Q: The target is a DUF4258 domain-containing protein from Candidatus Woesebacteria: MERNYGGVIWTNHALERLNQRNITQRDAWATFQHPDQSRYAKTKGTWIFYKTYGNEKYEVVGKKNERGEWIIMTVWSRPVYGEERKAVVHVPFWLKILRKIFGVR

The starting minibinder is: DYVQRQIDYYLRKYRGSRRKQEFLRKLDLAYRLIQREFPERERELYEFYDPGDPSFQEGLRYYQREKRRADRVVLRLLYSGLAQIDREEQ

This is the structural model for those sequences.
């Protein structure tokens, strides 16, 4: 995962969320570039881009800096129909903390 | 916080057991780190979304669910870990 990908800048926070939420950078970039829907958060000055991939709905939050460059701030993935939530394979942060402290799993 | 009270109780109860103290101190550290991390992760909702946005509310629900899951797992680990030490000392 790269800070400069697809012609836009990715924050360290966004990259961390890609890993945590099991979202590929390519899919998040496609969500930003070719969204199904977008919304503007007027009070935050941010854009939210949405795209559905099968049973997952991705959300990508971006903002333009003063130089007109797009910065990806965060990413989300949510189940669309509530299917197979146990089949979504990602390790939540609190489980990573437990594994690190106890040395396994 | 019920989970923190349970950990504190067993830390006091088992002051005489080096193995249980080592386990309980690790669990206490892990739980305190988890509890500290949740507000930091939740901050993104207040930073990037308007409060009336459906995505904001969904984010709050996500973190509430994750907190409940973490609590259940830590409690299970607390009781199973102590029981395992008891079996090994028998």
């Amino acid at each position: 995962m790269e800070r400069n990908y697809g012609g836009v800048i990715w924050t360290n926070h966004a990259l961390e969320r890609l890993n945590q939420r099991n979202i590929t950078q390519r899919d998040a970039w496609a969500t930003f570039q070719h969204p199904d829907q977008s919304r503007y958060a007027k009070t935050k000055g941010t854009w939210i881009f949405y795209k559905t991939y099968g049973n997952e709905k991705y959300e990508v939050v971006g903002k333009k800096n003063e130089r007109g460059e797009w910065i990806i701030m965060t990413v989300w993935s949510r189940p669309v129909y509530g299917e197979e939530r146990k089949a979504v394979v990602h390790v939540p942060f609190w489980l990573k903390i437990l594994r690190k402290i106890f040395g396994v799993r | 916080d019920y989970v923190q009270r349970q950990i504190d109780y067993y830390l006091r109860k088992y002051r005489g057991s080096r193995r249980k103290q080592e386990f309980l101190r690790k669990l206490d550290l892990a739980y305190r780190l988890i509890q500290r991390e949740f507000p930091e992760r939740e901050r993104e909702l207040y930073e990037f979304y308007d409060p009336g946005d459906p995505s904001f509310q969904e984010g709050l629900r996500y973190y509430q669910r994750e907190k409940r899951r973490a609590d259940r797992v830590v409690l299970r680990l607390l009781y199973s870990g102590l029981a395992q030490i008891d079996r090994e000392e028998q």

A: Every structure and outcome here is a computed prediction, not a measurement.

Q: The first mutant changes F to D at position 23, L to E at 27 and Y to A at 49. Binder F23 and L27 touch target F102, while Y49 rests on target I48 and V61 and hydrogen-bonds to W76. Would it bind better or worse?

A: Worse, by prediction, so the start remains the parent. A49 loses the ring's contacts, and two acids face the target's oily F102. Either could hurt.

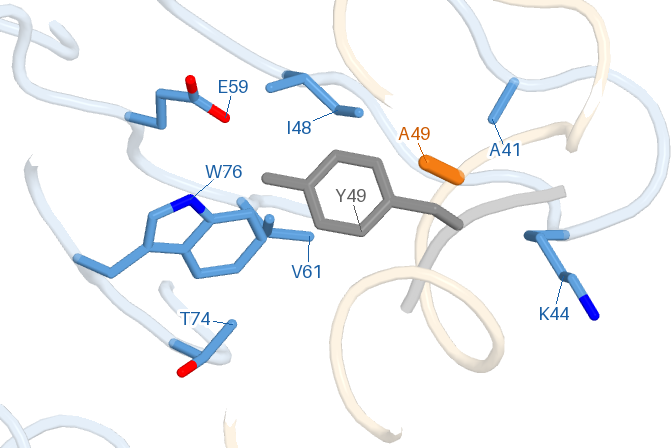
Y to A at 49 near target I48, V61 and W76, with the old side chain gray, the new orange and target residues blue. Throughout, dashed lines are the polar contacts of just the one model drawn; the discussion ignores those that don't recur across predictions.

Q: Binder R41 hydrogen-bonds to target Q20, touches F93 and lies near the target's positive R17. Is R to E at position 41 a gain or a loss?

A: A predicted gain, and the new parent. E41 forms a salt bridge with target R21 and touches W76, probably replacing repulsion with attraction.

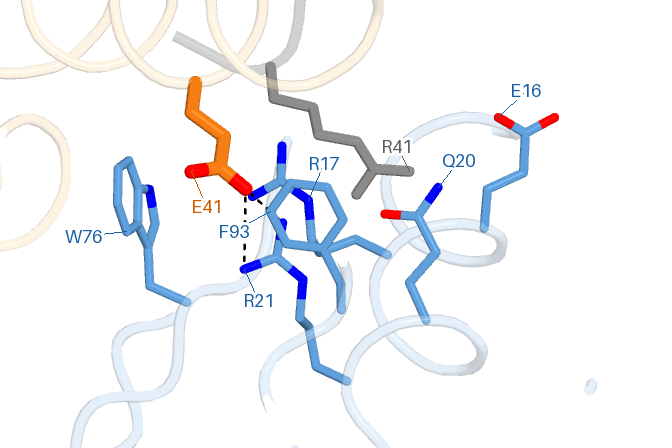
R to E at 41, near target R17, R21 and W76.

Q: Should I prioritize F to Y at position 48, E to R at 58 and K to A at 67? Binder F48 touches target V61, M73 and T74, with a backbone bond to T46. Binder E58 pairs with target K57 and R78, and position 67 has no steady contact.

A: Yes, predicted binding rises, and this becomes the parent. Y48 keeps those contacts, R58 faces like charges, and binder E41 switches to target R17. The contacts don't clearly explain the gain.

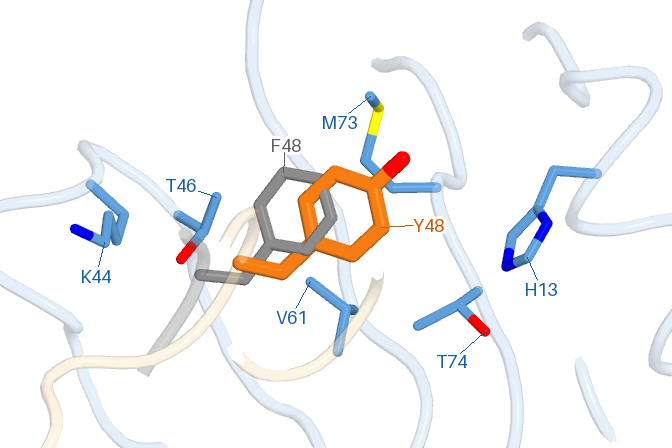
F to Y at 48, near target V61, M73 and T74.

Q: Next come S to N at position 17, D to W at 53 and L to K at 77. Binder S17 has no steady contact, D53 grazes target R39, I48 and Y50, and binder L77 touches target L98. Better or worse?

A: Far worse in the model. W53 spreads over target R39, Y40, A41 and I48, while binder K77 meets target F102. A charge in that hydrophobic patch may be the cost.

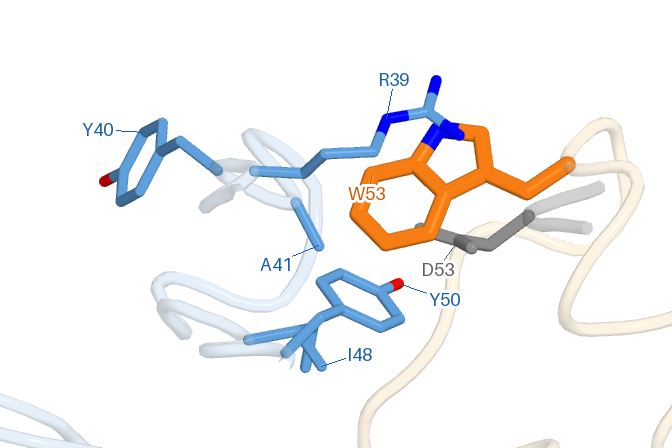
D to W at 53, near target R39, Y40 and I48.

Q: Binder R69 lies against target W94. Is R to L at position 69 a gain or a loss?

A: A predicted loss. Leucine still touches W94, so the local contacts offer no explanation.

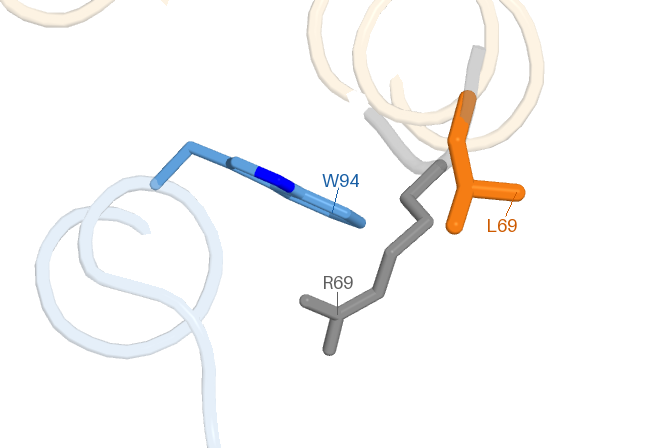
R to L at 69, beside target W94.

Q: Should I prioritize F to Y at position 23, D to W at 53 and R to L at 69? The old residues respectively touch target F102, skim the strand around R39 and meet W94.

A: No, predicted binding falls sharply. Y23 and L69 keep their partners, and W53 covers the strand. L69 hurts alone and probably contributes, but the larger drop is unexplained.

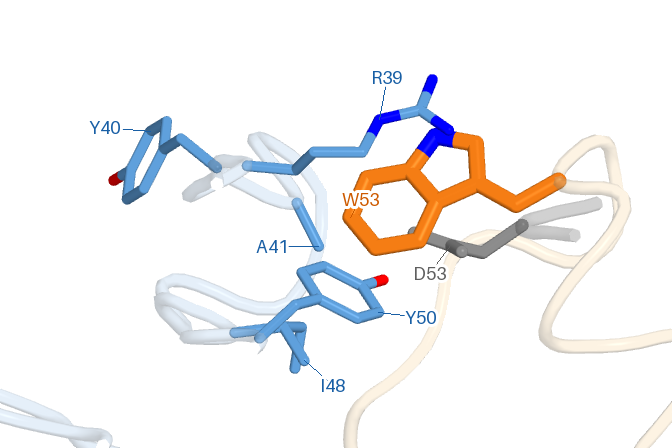
D to W at 53, beside target R39, A41 and I48.

Q: Consider F to L at position 23, I to V at 34 and E to M at 44. Binder F23 meets target F102, and I34 meets target W94, I97 and L98. Binder E44 hydrogen-bonds to target H13 and T74 and pairs with R17 and R21. Better or worse?

A: Predicted to be far worse. L23 keeps its partner, V34 loses target L98, and M44 packs without those polar bonds. Losing that network is a likely cause.

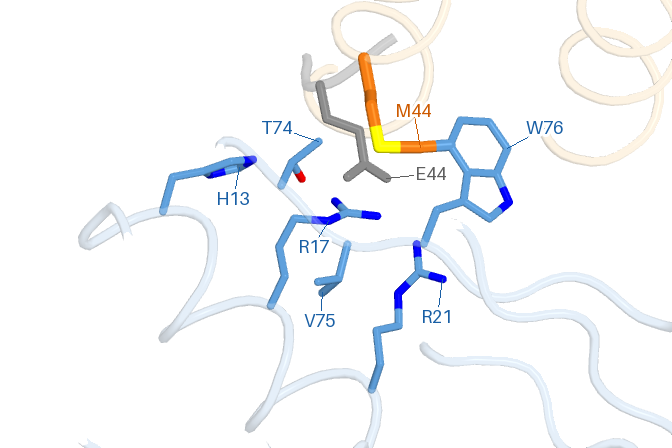
E to M at 44, near target H13, R17 and T74.

Q: What about F to Y at position 23, P to Q at 39 and D to W at 53? Binder F23 touches target F102, P39 lacks a steady partner, and D53 only skims the target. Gain or loss?

A: A computed gain, and all three carry forward. Y23 holds target F102, W53 covers target R39, Y40, A41 and I48, and binder E37 gains salt bridges to target R17 and R21. Y23 and W53 fare badly alongside L69, so context matters. Removing a proline from the binder's second helix may help here.

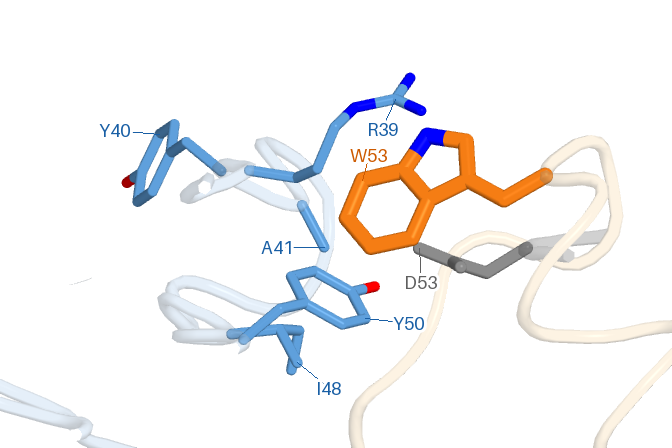
D to W at 53, near target R39, Y40 and A41.

Q: Should I prioritize E to V at position 44, Y to S at 48 and R to N at 65? Binder E44 bonds to target H13, R17 and T74, Y48 covers target T46, V61, M73 and T74, and position 65 has no steady partner.

A: No, expected binding drops steeply. V44 touches only target W76, and S48 hardly reaches target I48. Two neighboring anchors appear to be lost together.

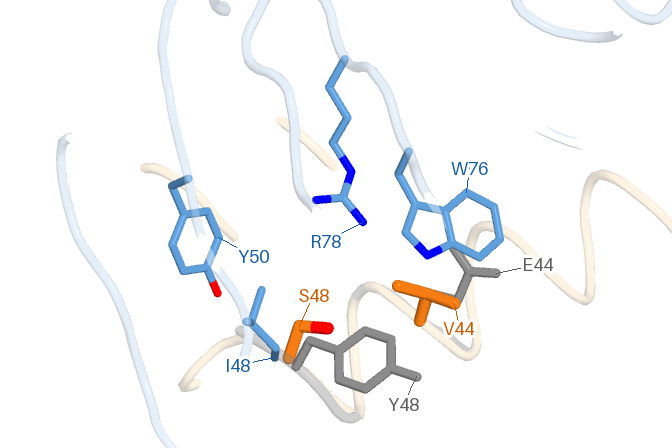
Y to S at 48 and E to V at 44 near target I48 and W76, with the old binder laid onto the new pose.

Q: Take E to A at position 40, E to D at 41 and A to V at 70, which contact target H13, R21 and W94 respectively. Better or worse?

A: Worse, as modelled. A40 nearly loses contact, though D41 pairs with target R17 and R21. V70 keeps its partner, but binder I34 and V74 leave target L98, perhaps because the added bulk shifts the helices.

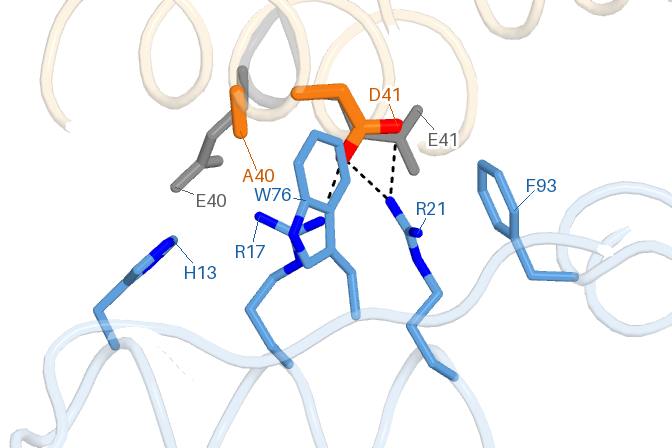
E to D at 41 and E to A at 40, near target H13, R17 and R21.

Q: Binder F38 touches target F93 and W94, E41 pairs with target R21, and R69 meets target W94. Are F to I at position 38, E to F at 41 and R to I at 69 a gain or a loss?

A: A large predicted loss. I38 retains only target F93, F41 trades its salt bridge for target W76, and I69 keeps its partner. Losing both the acid and aromatic packing plausibly matters.

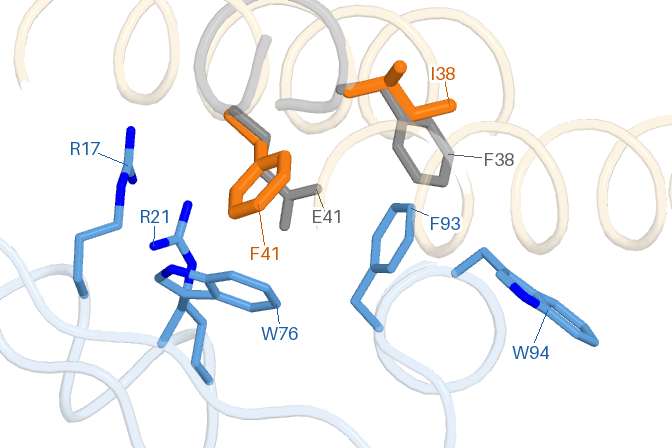
E to F at 41 and F to I at 38, near target R21, W76 and F93.

Q: Should I prioritize L to M at position 29, E to K at 40 and V to R at 73? They touch target I101, H13 and W94 respectively.

A: No particular reason; predicted binding is about unchanged, and the parent stays. M29 and R73 keep their partners, while K40 just brushes the target. These positions seem tolerant.

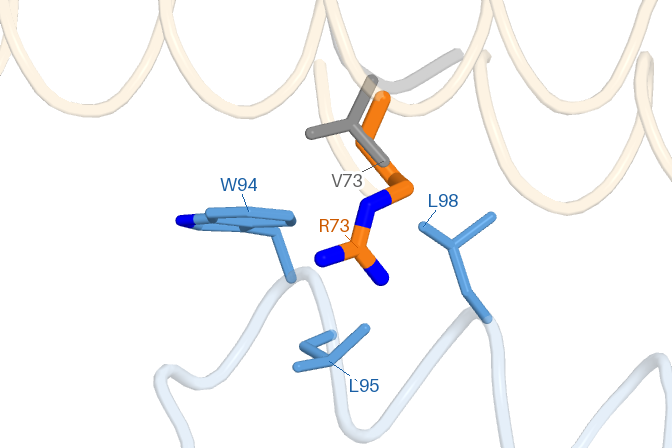
V to R at 73, near target W94 and L98.

Q: Binder I34 nestles among target W94, I97 and L98. Would I to E at position 34 bind better or worse?

A: Far worse, by prediction. E34 retains only target W94, and a carboxylate probably suits this hydrophobic site poorly.

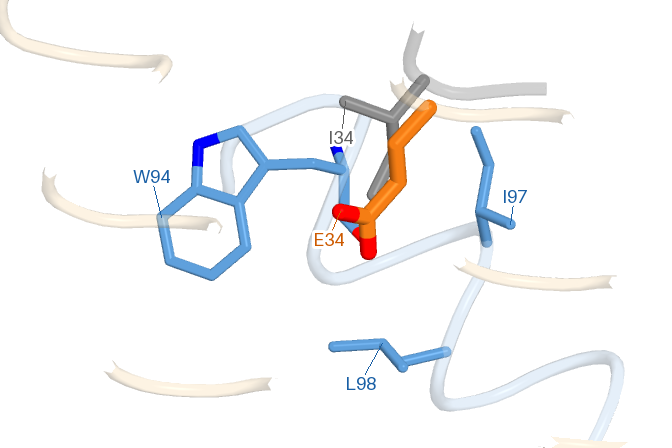
I to E at 34, near target W94, I97 and L98.

Q: Now L to Y at position 33, D to F at 50 and E to W at 66. The old residues respectively touch target I97, graze A41 and hydrogen-bond to W94. Gain or loss?

A: A heavy loss in the model. All three rings find contacts, but the hydrogen bond disappears, and binder L29 and I34 lose target I101 and I97 respectively. Crowding may be responsible.

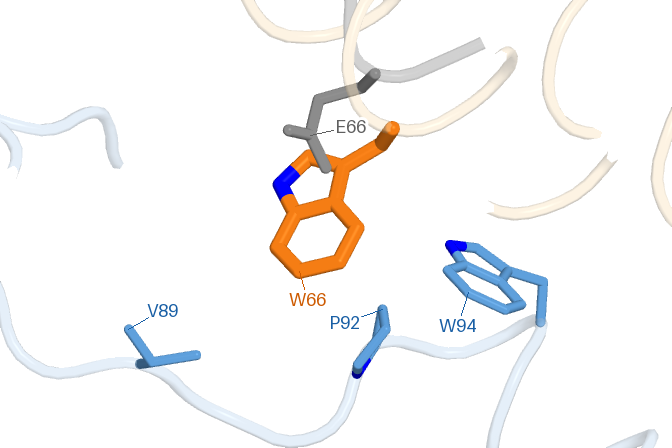
E to W at 66, near target P92 and W94.

Q: Should I prioritize Y to E at position 46, E to P at 66 and V to K at 73? Binder Y46 has a backbone bond to target K44, while binder E66 and V73 engage target W94.

A: No, computed binding falls a long way. E46 and K73 keep their contacts, but P66 loses the hydrogen bond and probably distorts the binder's third helix.

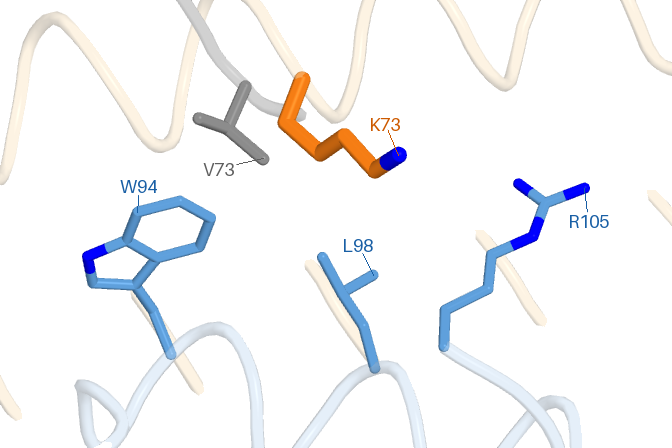
V to K at 73, near target W94 and L98.

Q: Would I to W at position 34, against target W94, I97 and L98, bind better or worse?

A: Predicted to be far worse. Tryptophan, like glutamate, keeps only target W94, suggesting that the site needs shape as well as hydrophobicity.

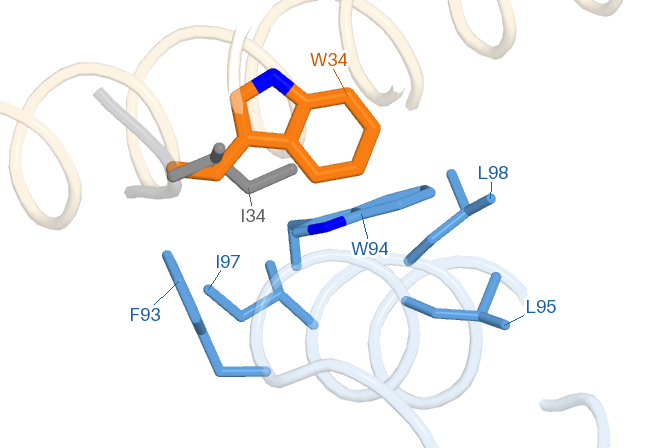
I to W at 34, near target W94, I97 and L98.

Q: Are E to T at position 44, R to E at 65 and L to F at 77 a gain or a loss? Binder E44 bonds to target H13, R17 and T74, position 65 has no steady contact, and binder L77 touches target L98.

A: A large computed loss. F77 adds target F102, but T44 merely touches target T74. Threonine is probably too short, and lacks the charge, to replace glutamate.

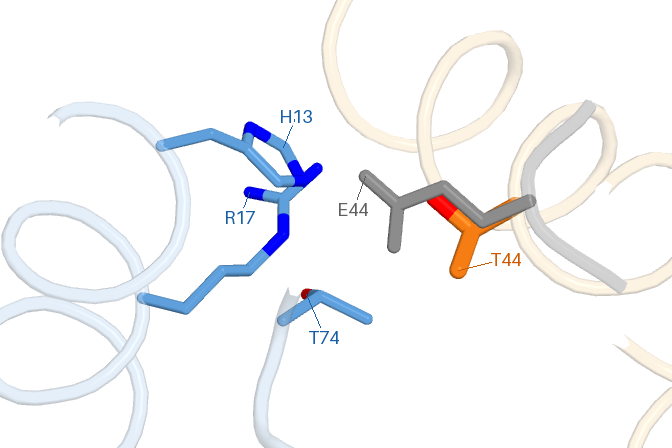
E to T at 44, near target H13, R17 and T74.

Q: Should I prioritize Y to G at position 23, E to V at 44 and Y to A at 49? Binder Y23 touches target F102, E44 holds its polar network, and Y49 meets target I48, W76 and E59.

A: No, predicted binding falls greatly. The binder cannot be placed reliably, so its new contacts are unknown. Stripping three contact sites together plausibly leaves too little grip.

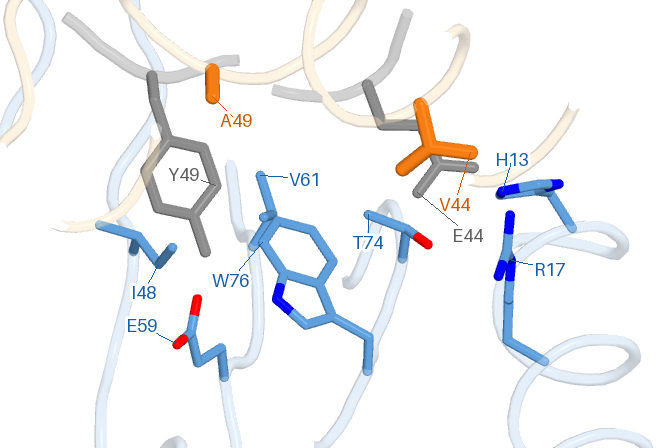
Y to A at 49 and E to V at 44, with target H13, I48 and W76.

Q: Which design is best overall?

A: The one carrying Y23, Q39, E41, Y48, W53, R58 and A67, predicted to bind far better than the start: DYVQRQIDYYLRKYRGSRRKQEYLRKLDLAYRLIQREFQEEERELYEYYDPGWPSFQRGLRYYQREARRADRVVLRLLYSGLAQIDREEQ

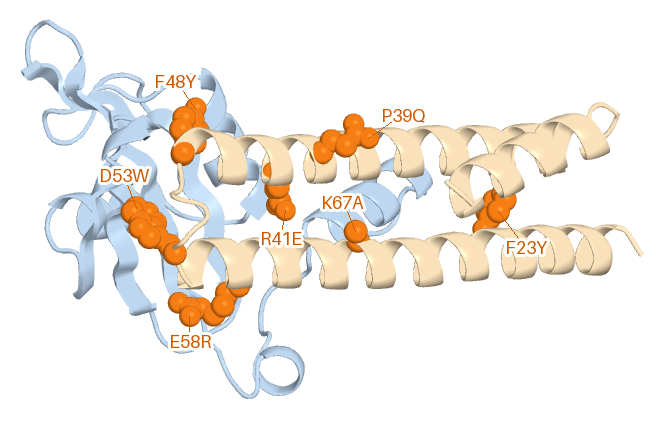
The final complex, with the target pale blue, the binder pale orange and changed side chains as orange spheres.

Q: What does this target want from a binder?

A: The predictions favor acids at binder positions 37, 41 and 44, facing target R17 and R21. Glutamate at 41 helps by itself, and every mutant replacing E44 fares far worse, though always alongside other substitutions.

They also favor a fitted hydrophobic surface against the target helix from F93 to F102, with isoleucine at binder position 34, aromatics at 23 and 38, and leucines at 33 and 77. Binder E66 and R69 flank target W94, while binder rings at 48, 49 and 53 cover the target's strands.

The clearest things to avoid are an acid or a bulky ring at 34, arginine at 41 and leucine at 69. Combined substitutions also argue against shrinking 48 or 49, placing charges against target F102, and putting proline at 66.